# Fitting an antibody to a DUF4189 domain

A tryptophan in a loop is the most distinctive residue of this site on a DUF4189 domain-containing protein from Microcoleaceae. Nearby run strands rich in small and aliphatic side chains, flanked by helices that carry polar and charged groups. The binder is an antibody Fv, made of a heavy and a light variable domain.

Target sequence: MKTISFFSLVIGTSTTVFLATPAFADWAAIAYSRTSGRHGAVAERSTSQEAAKSAINTCGKADCEVIAIDNTACIAVAADRNGTVGAASHPKWASDAAKMAVSNCNRTAKGYCQVISSICSNGGSSR

Starting antibody: VH: DVQLQESGPGLVKPSQSLSLTCTVTGYSIEGNNYLNWIRQFPGNELEWMGYIDYDGSAYYNPSLKSRISITRDTSKNQFFLQLNPVTTEDTATYYCARAGSLPGNFDYWGQGTLVTVSA VL: DIKMTQSPSLMSASPGEKVTMTCSASSSVDLIYWYQQKPRSSPKPWIYLAAILQSGVPARFSGSGSGTSYSLTISSMEAEDAATYYCQQANKRSATFGAGTKLEIK

Co-folded model of the target and the binder:
């Protein structure tokens, strides 16, 4: 939906070349390894696949798995030391996403979940 | 080891109610997940029916909204499908499935149960 | 309402052939998943987020695409790859499946 358009005009021809390059670098993702506790968090990616692959690469373990991904909100992941995870999003605030992720994780853990990472997409979500 | 298993009657008469149970083992249904019902028609088309999330809120495919209810019993670690009323066009294999923290990523499926709707 | 169209509905391949099947959406979609289903079995998760292989999926599989056009590729067909493959889009509140591509071994 957000579009940046370039117009290039080649002088001396009747052909007008438009280079319309929509730049949607809104995707954020968080990956986590349940066995090692490593994570990867990225933002400002143009596609969900790019965000996911970058997060997994940053996470750096064979069992890294994307736990949260979004292009319009802040996201967060929480975990305990036993491999319980929780995730959440919030349209505006990373801190609220983090609180919600801890709450979600603690539903099935013994209340020892801590924030692993939180990060915001810059997708222009309005309130 | 996460397992989901469907149970319920295999034969239902038209105009009656279809009720199915999904029993979940190896994972708490109050965990960070989305618990879904998905059906597969004769001819193999798959249809997502709806889910119940970890806080008990249910969301339905609009095509089924007036006929579907998804509920859960956290003490038994089970969730349920009710479809009422049914017609012969509801004959399908019914799956329960989990989506983890990514909605729509169905990472665990039950074995499926065939429900035939016949007069 | 997003419609997912898979093409072809049926295809055959000999061992060692490269296989590509497509999944098209009626409007731009964000999250795409692929499932493999063999007869008398439930669908198995195969590729998530368009391009990431599920654990245990052979490396000869890959997924790609964006916007309205996605594909699943097998770099070198093996007999065990004969199955029906479904694509599926998700948004925050719903999911829609394609009709499937049945892949047979020659």
């Amino acid at each position: 939906m957000k579009t940046i358009s370039f117009f290039s005009l080649v002088i001396g021809t009747s052909t007008t070349v438009f280079l319309a390059t929509p730049a949607f670098a809104d995707w954020a993702a968080i990956a986590y390894s349940r066995t090692s506790g490593r994570h990867g968090a990225v933002a400002e990616r143009s596609t969900s696949q790019e965000a996911a692959k970058s997060a997994i690469n940053t996470c750096g373990k064979a069992d890294c798995e994307v736990i949260a991904i979004d292009n319009t909100a802040c996201i967060a992941v929480a975990a305990d030391r036993n491999g319980t995870v929780g995730a959440a999003s919030h349209p505006k605030w990373a801190s609220d996403a983090a609180k919600m992720a801890v709450s979600n994780c603690n539903r099935t853990a013994k209340g020892y979940c801590q924030v692993i990472s939180s990060i915001c997409s810059n997708g222009g979500s309005s309130r | 080891d996460v397992q989901l298993q469907e149970s319920g009657p295999g034969l239902v008469k038209p105009s009656q109610s279809l009720s199915l149970t999904c029993t979940v083992t190896g994972y708490s249904i109050e965990g960070n997940n989305y618990l879904n019902w998905i059906r597969q028609f004769p001819g193999n088309e798959l249809e997502w029916m709806g889910y119940i999330d970890y806080d008990g809120s249910a969301y339905y495919n609009p095509s089924l909204k007036s006929r579907i209810s998804i509920t859960r019993d956290t003490s038994k670690n089970q969730f349920f499908l009710q479809l009422n009323p049914v017609t012969t066009e509801d004959t399908a294999t019914y799956y329960c499935a989990r989506a983890g923290s990514l909605p729509g990523n169905f990472d665990y499926w039950g074995q499926g149960t065939l429900v035939t709707v016949s007069a | 309402d997003i419609k997912m169209t898979q093409s072809p509905s049926l295809m055959s391949a000999s061992p060692g052939e490269k296989v590509t099947m497509t999944c098209s959406a009626s409007s731009s979609v964000d999250l795409i998943y692929w499932y493999q289903q063999k007869p008398r079995s439930s669908p198995k998760p195969w590729i998530y987020l368009a391009a990431i292989l599920q654990s245990g999926v052979p490396a000869r599989f890959s997924g790609s695409g964006s916007g309205t056009s996605y594909s699943l590729t097998i770099s070198s067909m093996e007999a065990e790859d004969a199955a029906t493959y479904y694509c599926q889009q998700a948004n925050k509140r719903s999911a829609t499946f394609g009709a499937g591509t049945k892949l047979e071994i020659k």

Numbering is sequential along each chain, and antibody residues are marked heavy or light. All structures and binding effects here come from computation, with no measurement behind them. Each trial mutates the running best, initially the starting antibody, and is compared with it.

## The strand around Val66

What happens when heavy leucine 102 is changed to tryptophan? This CDR-H3 leucine rests against target Val66, Ala68 and Ile69. The mutation is predicted to weaken binding greatly, and no reliable binding arrangement emerges. Both side chains are hydrophobic, so a plausible explanation is that the large, rigid indole cannot fit where leucine does.

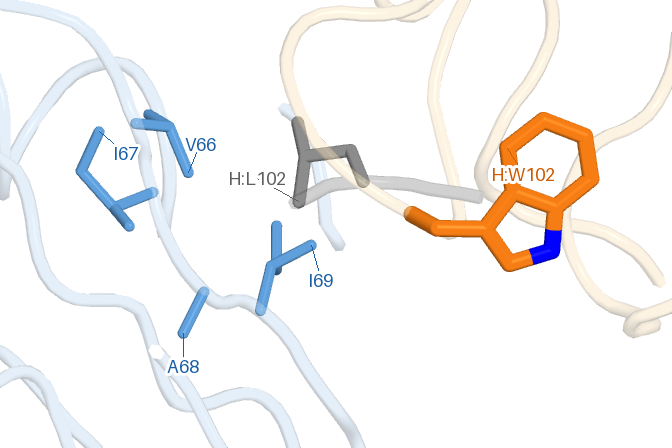
Heavy leucine 102 to tryptophan beside target Val66, Ile67, Ala68 and Ile69, with the old side chain gray, the new one orange and the target's residues blue. Each close-up shows one of several predicted models, with close polar atoms joined by dashes; the discussion ignores those that don't recur across predictions.

How does the antibody respond to changing light tyrosine 48 to aspartate? Although it belongs to the framework, this tyrosine lies against target Val66 and hydrogen bonds to its backbone. Predicted binding becomes far weaker, and the complex cannot be modelled with confidence. Aspartate probably falls short of the backbone and puts a charge where a ring covered a nonpolar surface. The starting antibody remains the running best.

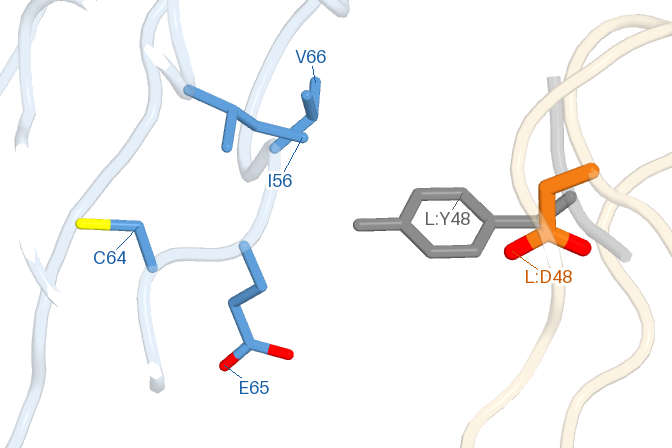
Light tyrosine 48 to aspartate, shown with target Ile56, Cys64, Glu65 and Val66.

## The first loop of each chain

The next trial combines heavy glycine 31 to glutamine, heavy asparagine 32 to phenylalanine, light aspartate 30 to leucine and light alanine 50 to serine. What do they do together? Heavy Gly31 grazes target Thr108, while heavy Asn32 contacts target Gly86 and Asn104 and hydrogen bonds to the backbone of Ala87. Light Asp30 lies against target Trp27 and bonds through its backbone to Ser48, and light Ala50 touches target Gln49.

The combination is predicted to weaken binding. Heavy Gln31 settles against target Thr108 and both new light residues keep the old contacts, but heavy Phe32 meets target Gly86 and Ala87 without a hydrogen bond. Heavy Ser101 also loses its bond to target Ile67, and light Leu31 leaves target Trp27. These losses may account for the result, though no single mutation can be blamed.

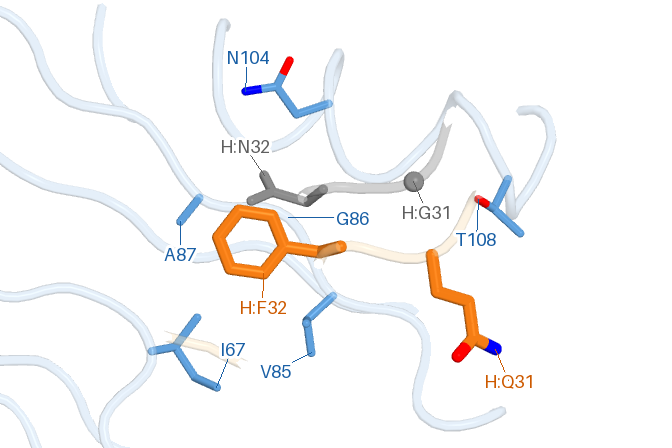
Heavy asparagine 32 to phenylalanine and glycine 31 to glutamine, near target Gly86, Ala87, Asn104 and Thr108.

What about light leucine 31 to phenylalanine, at a CDR-L1 position that touches target Trp27? This mutation is predicted to strengthen binding, and the variant becomes the running best. The phenylalanine keeps target Trp27 and also reaches Ile69, while light Ile52 trades contact with target Ile56 for Lys53. A broad aromatic face likely spans the two hydrophobic residues better than leucine can.

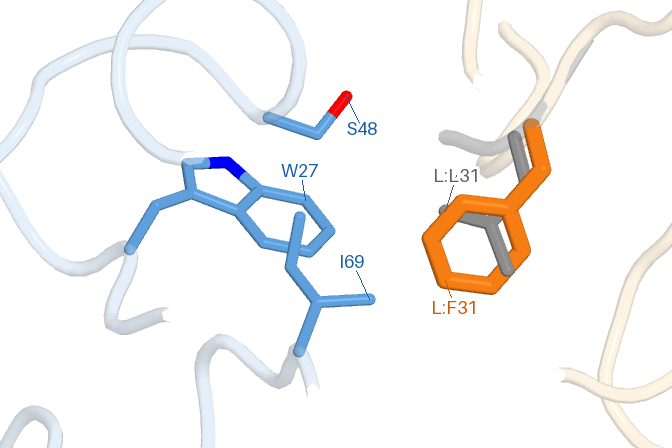
Light leucine 31 to phenylalanine, with target Trp27, Ser48 and Ile69.

Heavy Gly31 now brushes target Arg107 and Thr108. What follows from changing heavy glycine 31 to valine on its own? Binding is predicted to weaken, so the glycine stays. Valine does sit against target Thr108, and the contacts offer no explanation for the decline. Perhaps the loop benefits from the backbone freedom that glycine allows.

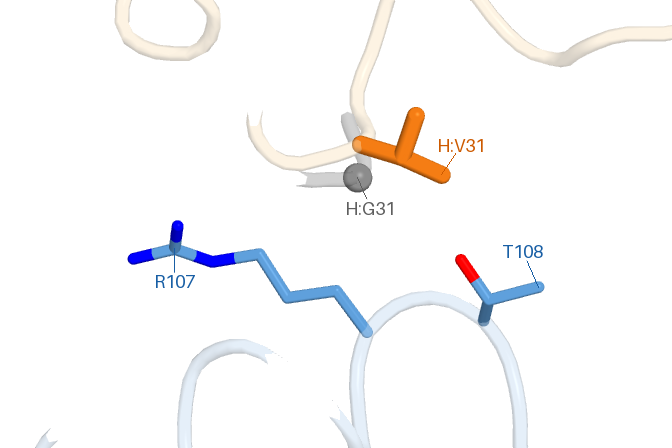
Heavy glycine 31 to valine, next to target Arg107 and Thr108.

## Across the strands to the helices

Heavy Ser101 in CDR-H3 touches target Ile67 and hydrogen bonds to its backbone. What is the effect of heavy serine 101 to asparagine? Predicted binding is about the same, and the serine is kept. Asparagine retains the contact but not the hydrogen bond, which suggests that this bond is dispensable or that its loss is offset.

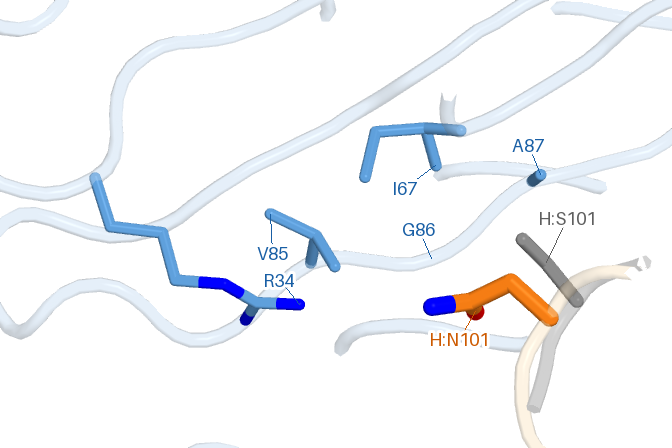
Heavy serine 101 to asparagine, among target Arg34, Ile67, Val85, Gly86 and Ala87.

How does the antibody fare with heavy asparagine 32 to histidine, heavy serine 101 to tyrosine, light phenylalanine 31 to serine and light alanine 51 to aspartate? In the running best, heavy Asn32 contacts only target Asn104, and heavy Ser101 holds target Ile67. Light Phe31 spans target Trp27 and Ile69, and light Ala51 touches target Gln49.

Together they are predicted to weaken binding, and none is kept. Several polar links do appear: heavy His32 bonds to the backbone of target Ala87, heavy Tyr101 bonds to target Arg34 and the Val85 backbone, and light Asp51 forms a salt bridge with target Lys53. Light Ser31, however, only skims target Ser48 and Gln49. The lost aromatic contact may outweigh the new bonds, since polar groups must shed water before they can pair.

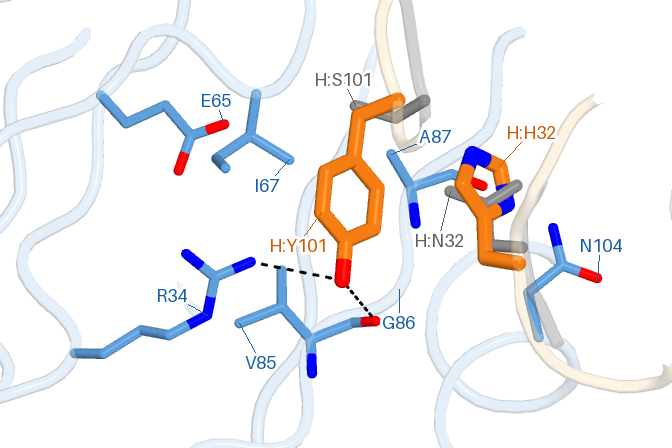
Heavy serine 101 to tyrosine and asparagine 32 to histidine, with target Arg34, Ile67, Val85, Ala87 and Asn104.

Another trial makes heavy serine 28 to asparagine, heavy tyrosine 54 to glutamine, light aspartate 30 to tyrosine and light tyrosine 48 to leucine. Where does that lead? Heavy Ser28 and light Asp30 have only glancing contact with target Thr108 and Ser48, respectively. Heavy Tyr54 leans on target Arg107, and light Tyr48 holds target Val66.

The prediction is much weaker binding, with the antibody shifted on the target. Heavy Asn28 meets target Thr108, and light Tyr30 lies against target Trp27 with a backbone bond to Ser48. Yet heavy Gln54 hardly reaches the target and light Leu48 makes no lasting contact. Light Phe31 also loses target Ile69, and light Leu49 loses target Ala52. Removing the two original tyrosines is a likely cause, though their effects cannot be separated from the rest.

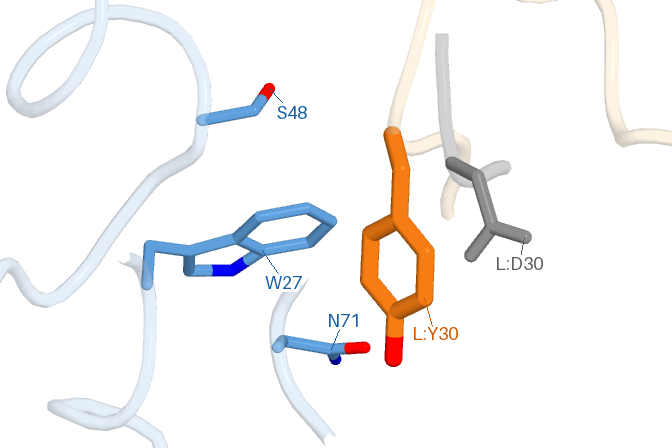
Light aspartate 30 to tyrosine, beside target Trp27, Ser48 and Asn71.

## The framework and the edges of the site

What does light tyrosine 48 to aspartate do now that light Phe31 is present? The tyrosine still covers target Val66 and bonds to its backbone. Once again the mutation is predicted to weaken binding severely, leaving no trustworthy model of the complex. The added ring in CDR-L1 apparently cannot compensate.

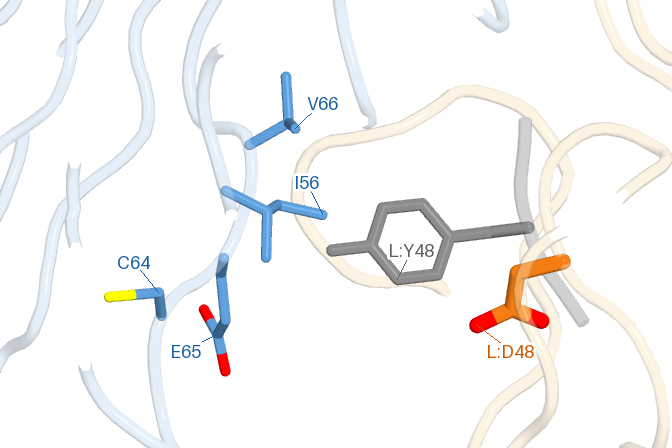
Light tyrosine 48 to aspartate in the light Phe31 background, with target Ile56, Cys64, Glu65 and Val66.

And light tyrosine 48 to asparagine, which puts a neutral amide at that same Val66 contact? A steep drop in binding is predicted here too, with no dependable placement of the antibody. Negative charge alone therefore cannot explain the aspartate result. The missing ring and the reach of its hydroxyl are the likelier common cause.

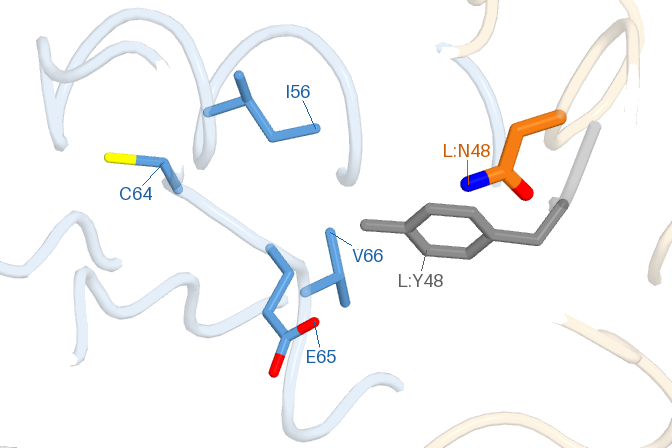
Light tyrosine 48 to asparagine, near target Ile56, Cys64, Glu65 and Val66.

Does heavy serine 28 to arginine make a difference, where the serine only skims target Thr108? The mutation is predicted to leave binding essentially unchanged, and it is not adopted. Arginine makes fuller contact with target Thr108 but no salt bridge, and probably remains largely in water at this edge.

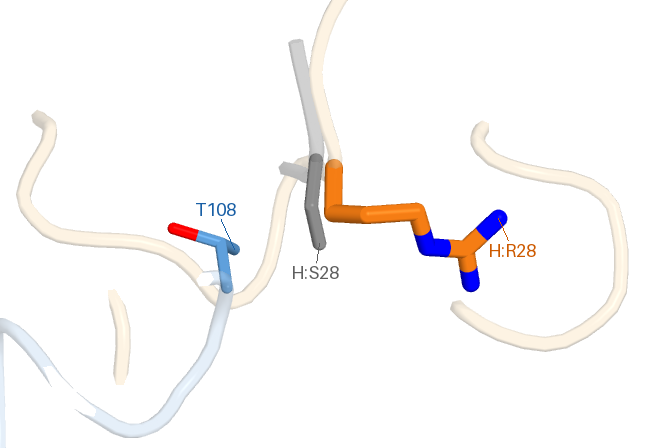
Heavy serine 28 to arginine, alongside target Thr108.

What comes of combining heavy glutamate 30 to serine, light phenylalanine 31 to aspartate, light tyrosine 48 to arginine and light alanine 51 to serine? The old residues, in that order, graze target Arg107, span Trp27 and Ile69, hold Val66 and touch Gln49. This set is predicted to weaken binding sharply, and its position on the target is uncertain. Exchanging two aromatic residues for charges beside hydrophobic surface is a plausible reason, although the trial isolates neither.

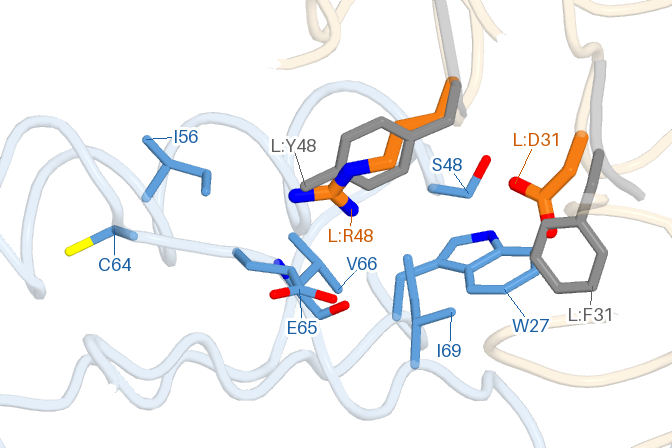
Light tyrosine 48 to arginine and phenylalanine 31 to aspartate, with the variant laid onto the earlier design's pose near target Trp27, Val66 and Ile69.

## Around Ala87, Trp27 and Arg107

Heavy Asn32 still contacts only target Asn104. What does heavy asparagine 32 to glutamine, one methylene longer, bring about? It is predicted to strengthen binding substantially, giving a new running best. Glutamine keeps target Asn104 and hydrogen bonds to the backbone of Ala87. Elsewhere, heavy Asp55 gains a salt bridge with target Arg107, light Ala51 meets target Lys53, and light Ile52 regains target Ile56. The longer amide may reach the strand while letting both chains seat more comfortably.

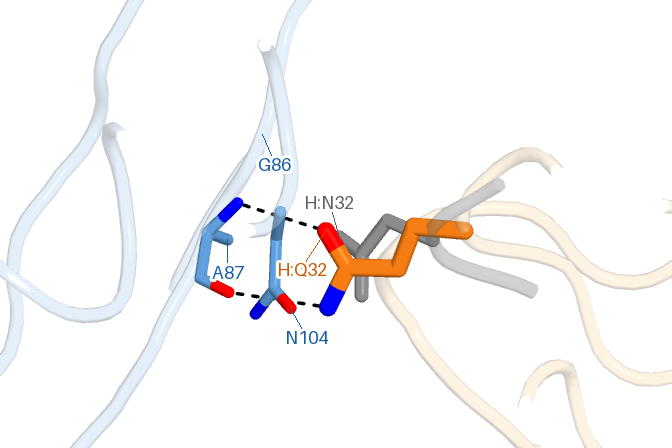
Heavy asparagine 32 to glutamine, with target Gly86, Ala87 and Asn104.

In this setting, light Phe31 touches target Trp27, Ser48 and Ile69. What if light phenylalanine 31 to leucine restores the starting residue? Predicted binding falls steeply, so phenylalanine stays. Leucine makes no persistent contact, although heavy Tyr54 picks up target Asn104. Leucine reached target Trp27 in the starting antibody, which suggests that the present arrangement depends more on the larger ring.

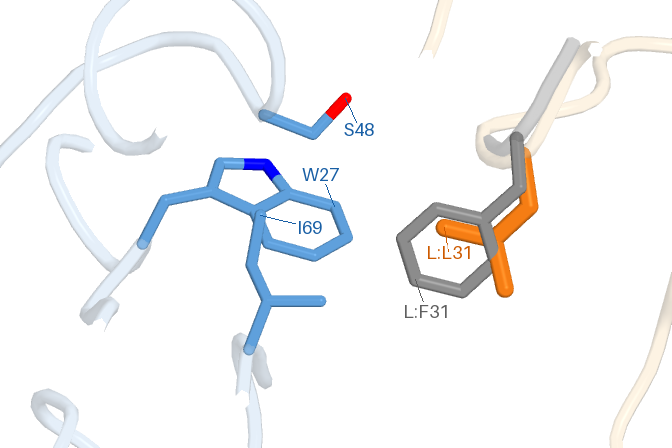
Light phenylalanine 31 to leucine, beside target Trp27, Ser48 and Ile69.

How do heavy glutamate 30 to threonine, heavy phenylalanine 106 to leucine, heavy aspartate 107 to lysine and light isoleucine 32 to valine act together? Heavy Glu30 bonds through its backbone to target Arg107, and the other three have no regular contact with the target. The group is predicted to strengthen binding, and all four mutations are carried forward. Heavy Thr30 preserves the backbone bond, heavy Leu106 and light Val32 stay clear of the target, and heavy Lys107 forms a salt bridge with target Glu65. That charge pair is an appealing explanation, but it is never tested alone.

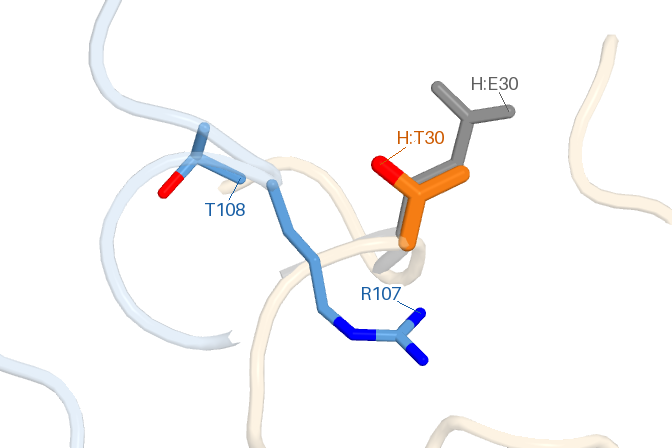
Heavy glutamate 30 to threonine, next to target Arg107 and Thr108.

## The resulting antibody and what the target favors

The overall best carries heavy Thr30, Gln32, Leu106 and Lys107, with light Phe31 and Val32. It is predicted to bind far more strongly than the starting antibody, through a confidently modelled interface.

Final antibody: VH: DVQLQESGPGLVKPSQSLSLTCTVTGYSITGQNYLNWIRQFPGNELEWMGYIDYDGSAYYNPSLKSRISITRDTSKNQFFLQLNPVTTEDTATYYCARAGSLPGNLKYWGQGTLVTVSA VL: DIKMTQSPSLMSASPGEKVTMTCSASSSVDFVYWYQQKPRSSPKPWIYLAAILQSGVPARFSGSGSGTSYSLTISSMEAEDAATYYCQQANKRSATFGAGTKLEIK

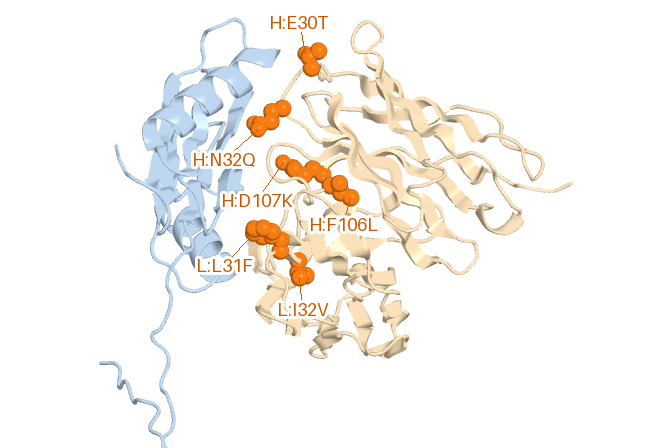
The whole final complex, with the target pale blue, the antibody pale orange and the side chains that differ from the start as orange spheres.

The predictions favor well-fitted hydrophobic side chains over the target's strand and tryptophan: tyrosine at light 48 against Val66 and its backbone, leucine at heavy 102 beside it, and phenylalanine at light 31 across Trp27 and Ile69. At heavy 32 they favor a long, flexible amide that bonds to the backbone of target Ala87 while touching Asn104.

The best model also covers the target helix around Ala52 with light Leu49, Ala51 and Ile52, sets heavy Tyr54 and Asp55 against target Arg107, and pairs heavy Lys107 with target Glu65, though none of these is tested singly. Heavy 28 and heavy 101 each tolerate a polar substitution without predicted gain.

The computed results argue against short polar residues at light 48, giving up the ring at light 31, tryptophan at heavy 102 and valine in place of heavy Gly31. They also caution against trading an aromatic contact for extra polar bonds elsewhere.